# Nanobody Replacements Against an Anti-Sigma Factor Antagonist

The target is an anti-sigma factor antagonist from Actinomycetes.

Target sequence: MKLTVATTERDDVTIVTVSGEVDVYTAPQLRSALEERIAAGHTAIIVDLQGVGFLDSTGLGVLVGRLKAVKKVDGWLRVVCTNERILRLFGITGLDRVLPIHESVDAALAAGPDDFLEPDVPA

Starting nanobody binder, numbered sequentially along its chain: QVQLVESGGGMVQPGGSLRLSCAASGFSFTNAISSWVRRAPGKGPEWVSVILQEGGWISYADSVEGRFTISRDNAKNTLYLQMNSLKPEDTALYYCARFVVGRHGPDKIYWGQGTQVTVSS

Computed backbone of the complex, before any changes:
Amino acid sequence: MKLTVATTERDDVTIVTVSGEVDVYTAPQLRSALEERIAAGHTAIIVDLQGVGFLDSTGLGVLVGRLKAVKKVDGWLRVVCTNERILRLFGITGLDRVLPIHESVDAALAAGPDDFLEPDVPA
Amino acid sequence: QVQLVESGGGMVQPGGSLRLSCAASGFSFTNAISSWVRRAPGKGPEWVSVILQEGGWISYADSVEGRFTISRDNAKNTLYLQMNSLKPEDTALYYCARFVVGRHGPDKIYWGQGTQVTVSS
Repeated sequence: MKLTVATTERDDVTIVTVSGEVDVYTAPQLRSALEERIAAGHTAIIVDLQGVGFLDSTGLGVLVGRLKAVKKVDGWLRVVCTNERILRLFGITGLDRVLPIHESVDAALAAGPDDFLEPDVPA
Repeated sequence: QVQLVESGGGMVQPGGSLRLSCAASGFSFTNAISSWVRRAPGKGPEWVSVILQEGGWISYADSVEGRFTISRDNAKNTLYLQMNSLKPEDTALYYCARFVVGRHGPDKIYWGQGTQVTVSS
């Protein structure tokens, strides 16, 4: 399956727009795109998954790895996702407790500081 | 036939330790999201811990972090939960769960029947 990753800048925020399917075959493309932005000093990142029709554990692993990387340099990574099946994956893994998930890019841009809440904020 | 069987529960005093096991058969769990879920008396299910092989992600509920450790043994197709410094509030029926993402069908969650953990003086 194909994956398209497009990167744009809006103010000081990098928006990475993802379309298609994220699996073992396509995940390296997403990882590389995010790695390049972080390495270039772009550490305020929105990953827009609204165009993603399928995401499995490999795709989640990429998001986790990039979240860890950006947090080490005091950045943040926010996700835009409206797909209920993908949202369920965030819920069952607990990633929704550490990865801010928004309904739109505008909502993700308007969000306040991520408070540095740790993965352990209980429900 | 997919089967998950938990074991290792029992009675223990506060401050004690237990190690739960969940043996799986009928599928490879390398692509499954593996977790422990507990149901305390009179309460709904509470997520305890999850392990995601890709990316090295392990997460814990706040109430157990620092005390519980999730792990996998792929050769034995077995998931573990090491529980240390147990408290009375950890008393619950503990289930293992394996979540499999469906590419061409619905997502599937496989549950075991649970193993009882009781922490009491």

Every structure here is computed, and every outcome comes from comparing predicted interfaces rather than from measurement.

## Gly55→Gln and Trp57→Tyr

The starting design is the template until a variant betters it. In its CDR2, Gly55 grazes target Gly61, Val64 and Lys68, while Trp57 rests against target Val64, Lys68, Leu95 and Val98 and hydrogen-bonds to the Thr93 backbone. How should Gly55→Gln with Trp57→Tyr compare with the template?

Result: Predicted binding is comparable, so neither replacement is kept. Gln55 gains a hydrogen bond to target Thr58, while Tyr57 retains only Val64. Gains and losses may cancel.

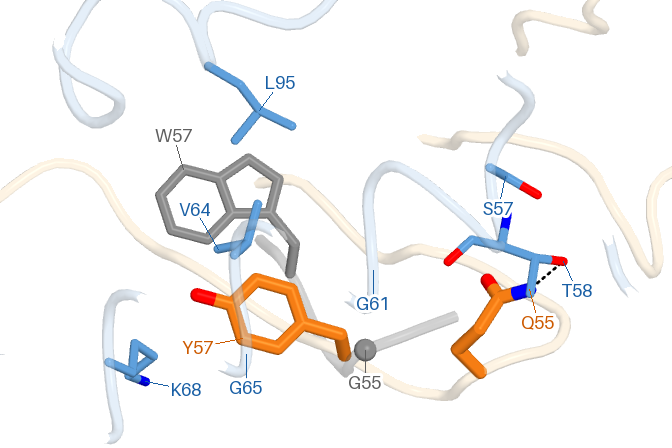
Gly55→Gln and Trp57→Tyr near target Thr58, Val64 and Lys68, with old side chains gray, new ones orange and target residues blue. Dashes in these pictures mark polar contacts in a single prediction; a bond that most other predictions lack is treated as absent in the text.

## Leu52→His

Binder Leu52, in CDR2, lies against target Ser57 and Leu60. Would you expect Leu52→His to destabilise the complex?

Result: Yes, the predicted destabilisation is large. The variant has no reliable pose from which to read contacts. A polar ring may fit poorly beside the target's nonpolar Leu60.

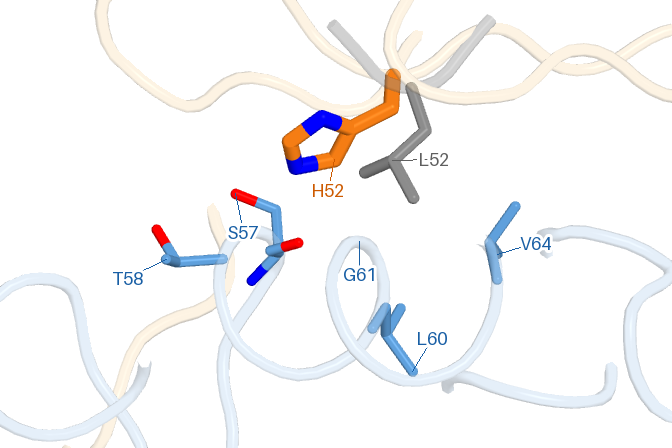
Leu52→His, overlaid on the template's pose, near target Ser57, Leu60 and Gly61.

## Gly56→Glu and Gly102→Met

Binder Gly56, in CDR2, brushes target Lys68, and Gly102, in CDR3, hydrogen-bonds through its backbone to target Arg85. If your budget covers only improved binders, does Gly56→Glu with Gly102→Met qualify?

Result: It qualifies; predicted binding rises greatly, and this variant becomes the template. Glu56 meets target Gly61 and Val64, and its backbone bonds to Lys68. Met102 keeps the bond to target Arg85. Added packing or stiffer loops could explain the gain, but neither replacement can be credited alone.

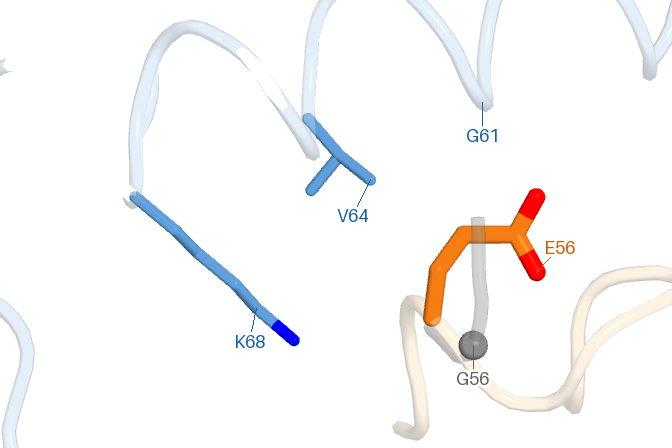
Gly56→Glu beside target Gly61, Val64 and Lys68.

## Trp57→Tyr and Met102→Gln

Binder Trp57 now covers target Val64, Leu95 and Val98 and bonds to the Thr93 backbone, while Met102 makes its backbone bond to target Arg85. What binding outcome do you expect from Trp57→Tyr with Met102→Gln?

Result: Binding is predicted to be greatly impaired. The pose shifts, and Tyr57 touches target Val64 and Lys68 but loses the other partners. Gln102 preserves the backbone bond, which casts suspicion on the tyrosine without isolating it.

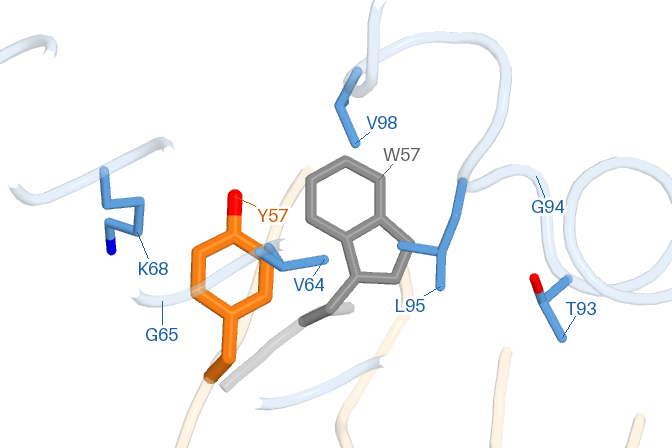
Trp57→Tyr among target Val64, Lys68, Thr93, Leu95 and Val98.

## Trp57→Tyr

The indole of binder Trp57 supplies both nonpolar contact and a hydrogen bond to the target's Thr93 backbone. Would Trp57→Tyr alone destabilise the complex?

Result: Yes, the modelled complex is far less stable. Tyr57 reaches target Val64 and Leu95 but not Val98, and both it and binder Ser59 lack the bond to Thr93. Tyrosine apparently cannot match the indole's shape and donor position. It is tolerated alongside Gln55 in the starting design, so the cost seems to depend on its neighbours.

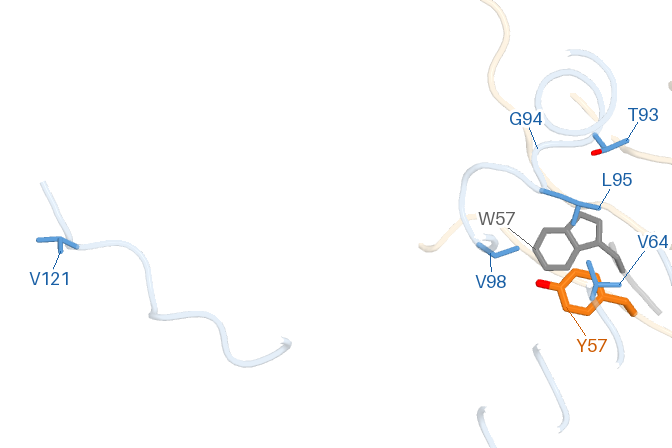
Trp57→Tyr near target Val64, Thr93, Leu95 and Val98.

## Trp57→Leu

Binder Trp57 spans the target's aliphatic Val64, Leu95 and Val98. Does Trp57→Leu earn a place in a budget reserved for improvements?

Result: It doesn't; predicted binding goes down. Leu57 only skims target Val64 and Leu95, the hydrogen bond disappears, and the binder moves. Nonpolar character alone seems insufficient, though the contacts do not explain why leucine costs less than tyrosine.

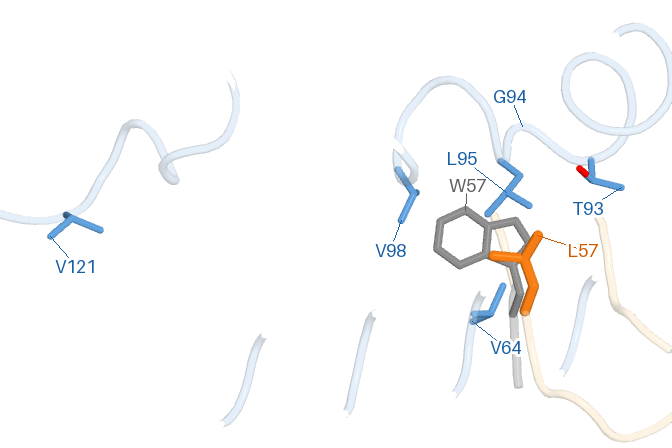
Trp57→Leu near target Val64, Thr93, Leu95 and Val98.

## Arg103→Tyr

Binder Arg103, in CDR3, forms salt bridges with target Glu21 and Asp23 and leans on Met1 and Phe54. How should Arg103→Tyr fare against the template?

Result: Predicted binding is impaired. Tyr103 still lies against target Phe54 and hydrogen-bonds to Glu21, but the salt bridges are gone. A neutral donor is probably a poor substitute for positive charge beside this acidic loop.

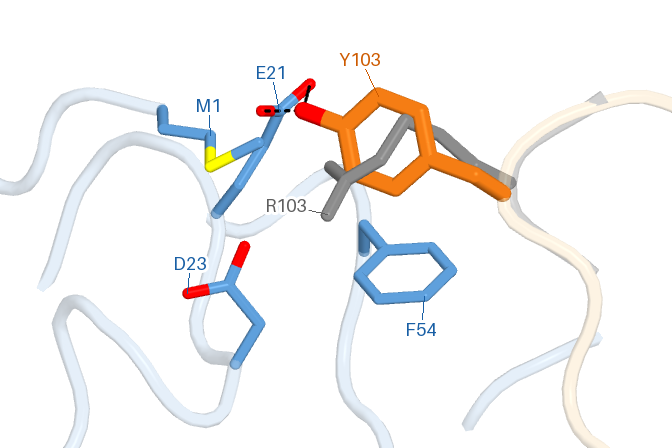
Arg103→Tyr with target Met1, Glu21, Asp23 and Phe54.

## Ile33→Ser and Glu56→Asn

Binder Ile33, in CDR1, contacts target Ser57 and Thr93, while Glu56 meets target Gly61, Val64 and Lys68. Would you expect Ile33→Ser with Glu56→Asn to weaken the complex?

Result: Yes, the complex is predicted to be destabilised. Ser33 hardly reaches its former partners. Asn56 keeps target Val64 and Lys68 and bonds to the Gly61 backbone. Lost isoleucine bulk is a plausible cause, although the two effects cannot be separated.

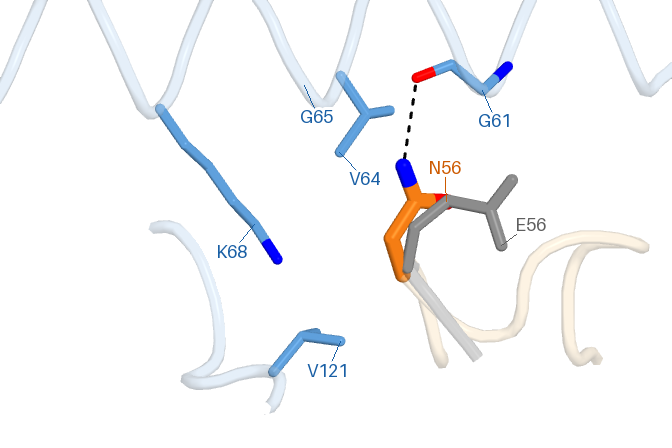
Glu56→Asn beside target Gly61, Val64 and Lys68.

## Ser59→Asp

Binder Ser59, in CDR2, hydrogen-bonds to the backbone of target Thr93. If only improvements are worth making, does Ser59→Asp qualify?

Result: It doesn't; predicted binding is flat. Asp59 exchanges that bond for a salt bridge with target Arg97, apparently an even trade.

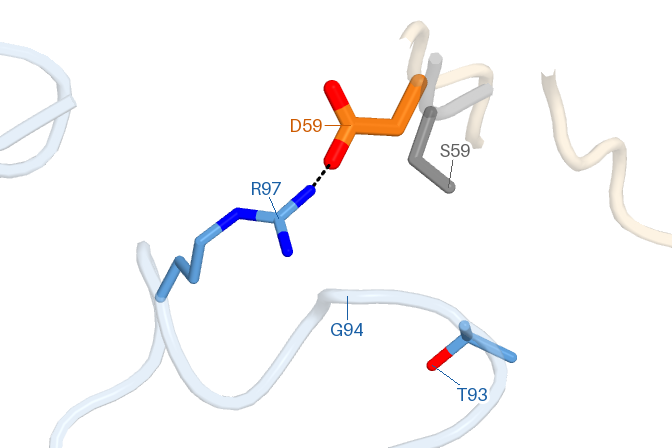
Ser59→Asp near target Thr93, Gly94 and Arg97.

## Val101→Pro

Binder Val101, in CDR3, nestles against target Phe54, Asp56 and Leu89. What is the expected effect of Val101→Pro?

Result: Predicted binding improves, and Pro101 joins the template. It touches the same target residues, while binder Asn31 gains contact with target Asp56 and binder Gln53 loses a bond to target Ser57. Proline may hold the loop in a suitable shape while preserving nonpolar contact.

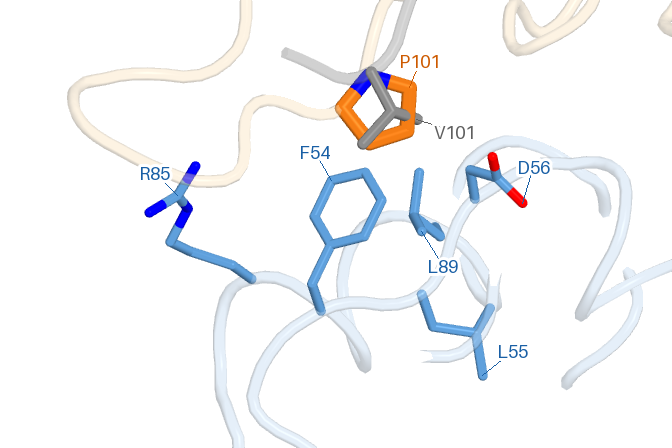
Val101→Pro among target Phe54, Asp56 and Leu89.

## Leu52→Asp

Binder Leu52 sits against Leu60 on a target helix. Would Leu52→Asp destabilise the complex?

Result: Yes, predicted stability falls sharply. Asp52 finds no lasting partner, the pose changes, and binder Glu56 loses target Gly61 and Lys68. A short, charged side chain is probably costly to bury against leucine.

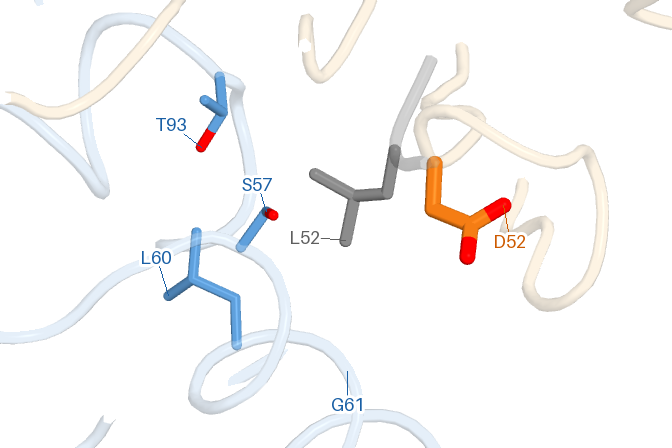
Leu52→Asp near target Ser57, Leu60 and Thr93.

## Phe99→Arg

Binder Phe99, in CDR3, presses against Arg88, Leu89 and Ile92 on a target helix. Does Phe99→Arg belong on a shortlist limited to improved binders?

Result: It doesn't; predicted binding drops steeply. The binder shifts, and Arg99 retains only target Leu89. Positive charge likely suits neither this nonpolar patch nor the nearby target Arg88.

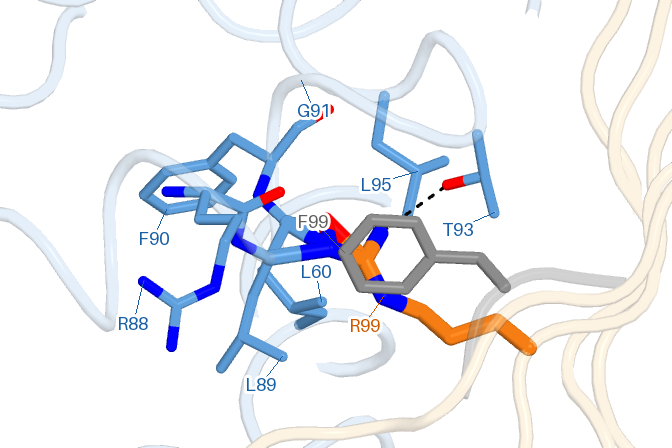
Phe99→Arg, with the template overlaid on the new pose, near target Arg88, Leu89 and Thr93.

## Gly105→Lys

Binder Gly105, in CDR3, uses its backbone to hydrogen-bond to target Arg85. Where should Gly105→Lys stand relative to the template?

Result: Expected binding is comparable, and glycine stays. Lys105 makes the same backbone bond, suggesting that the added side chain matters little.

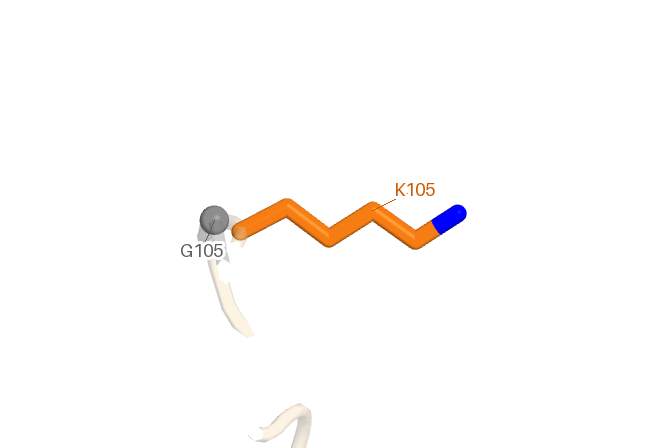
Gly105→Lys, with no target residue close enough to be drawn.

## Ile109→Tyr

Binder Ile109, in CDR3, makes glancing contact with target Arg88. Would you expect Ile109→Tyr to loosen the complex?

Result: No, modelled stability stays about the same, and the template is unchanged. Tyr109 merely brushes target Arg88 and Ile92, so the position seems too peripheral to reward a larger ring.

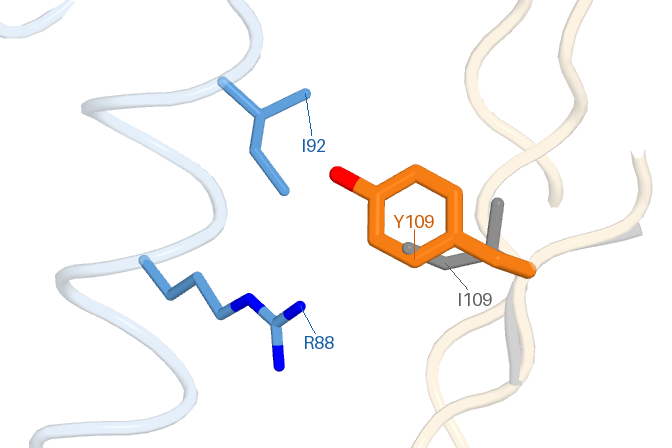
Ile109→Tyr near target Arg88 and Ile92.

## Leu52→Glu

Binder Leu52 contacts target Leu60, and glutamate reaches one carbon farther than aspartate. With funds only for gains, does Leu52→Glu qualify?

Result: It doesn't; predicted binding is far weaker. Glu52 holds no consistent contact, the pose shifts, and binder Asn31 loses target Asp56 and Ser57. Together with histidine and aspartate, this suggests that the site needs a nonpolar side chain.

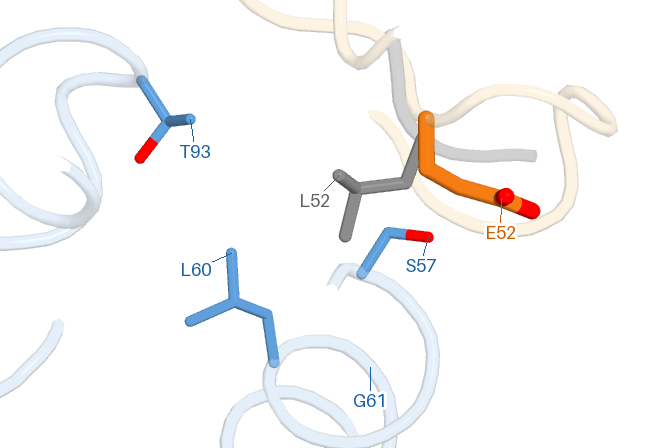
Leu52→Glu near target Ser57, Leu60 and Thr93.

## Gln53→Ala

Binder Gln53, in CDR2, has no persistent target contact in the current template. What binding outcome do you expect from Gln53→Ala?

Result: Binding is predicted to improve, and Ala53 enters the template. Its backbone hydrogen-bonds to target Ser57, and binder Trp57 adds packing against target Thr93, although binder Asn31 loses its contacts. Trimming an idle side chain may let CDR2 settle more closely.

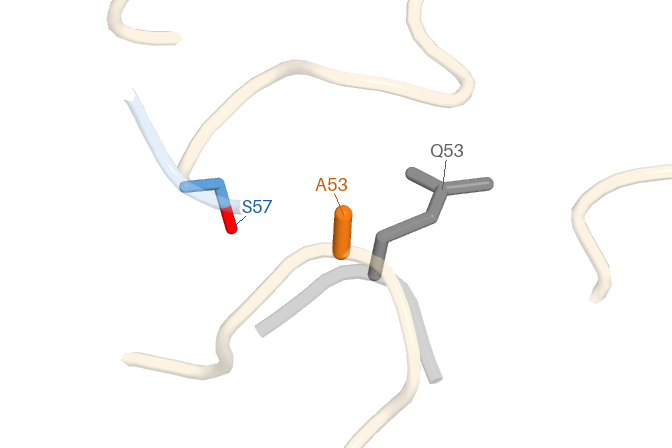
Gln53→Ala beside target Ser57.

## His104→Tyr and Ile109→Thr

In the binder's CDR3, His104 has no regular target partner and Ile109 just reaches target Arg88. Would His104→Tyr with Ile109→Thr destabilise the complex?

Result: No, predicted stability is about the same, and neither is kept. Neither new residue engages the target consistently, as might be expected at the edge of an interface.

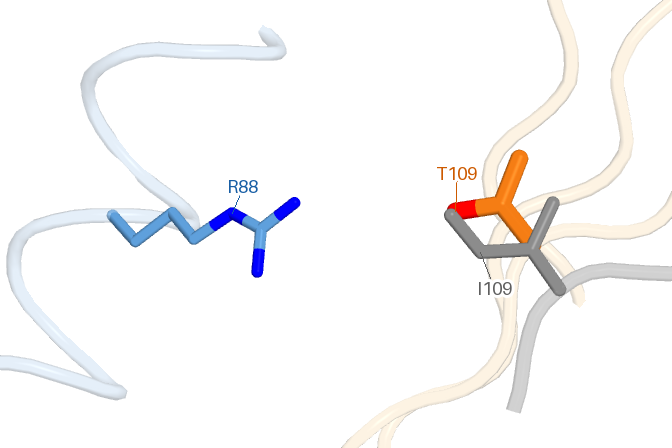
Ile109→Thr near target Arg88.

## Phe99→Leu

The ring of binder Phe99 lies across target Arg88, Leu89 and Ile92. Does Phe99→Leu make the cut if only improvements count?

Result: It doesn't; predicted binding is level, and phenylalanine stays. Leu99 lightly touches target Leu89 and Ile92, while binder framework residue Trp47 gains contact with Ile92. Given the arginine variant, nonpolar character seems more important here than an aromatic ring.

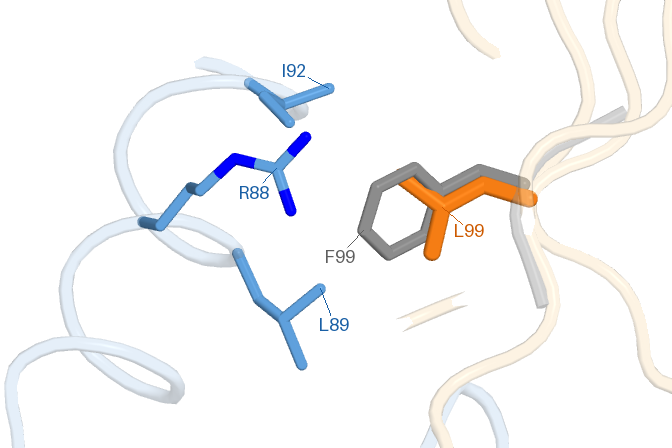
Phe99→Leu beside target Arg88, Leu89 and Ile92.

## What this target wants from a binder

The best design carries Gln53→Ala, Gly56→Glu, Val101→Pro and Gly102→Met. Its interface is confidently modelled, and it is predicted to bind far better than the starting design.

Final sequence: QVQLVESGGGMVQPGGSLRLSCAASGFSFTNAISSWVRRAPGKGPEWVSVILAEGEWISYADSVEGRFTISRDNAKNTLYLQMNSLKPEDTALYYCARFVPMRHGPDKIYWGQGTQVTVSS

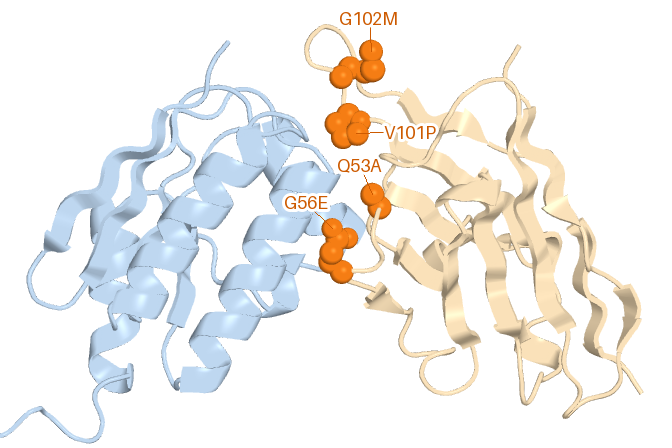
The whole final complex, with the target pale blue, the binder pale orange and side chains that differ from the start as orange spheres.

The predictions favour a nonpolar core against the target's helices. On the binder, that means leucine at 52 for target Leu60, tryptophan at 57 for target Val64, Leu95, Val98 and the Thr93 backbone, and phenylalanine or leucine at 99 for target Leu89 and Ile92. Binder Ile33 is probably worth retaining too.

Around that core, they favour binder Arg103 opposite target Glu21 and Asp23. Target Arg85 is held by binder Asp107, which no variant tests, and by the backbone at 102 and 105. Predicted gains come from alanine at 53, proline at 101, and Glu56 together with Met102, perhaps through better loop shape and fit.

The predictions argue against polar or charged residues at binder position 52, smaller side chains at 57, arginine at 99 and loss of positive charge at 103. The replacements tried at 59, 104, 105 and 109 make little predicted difference.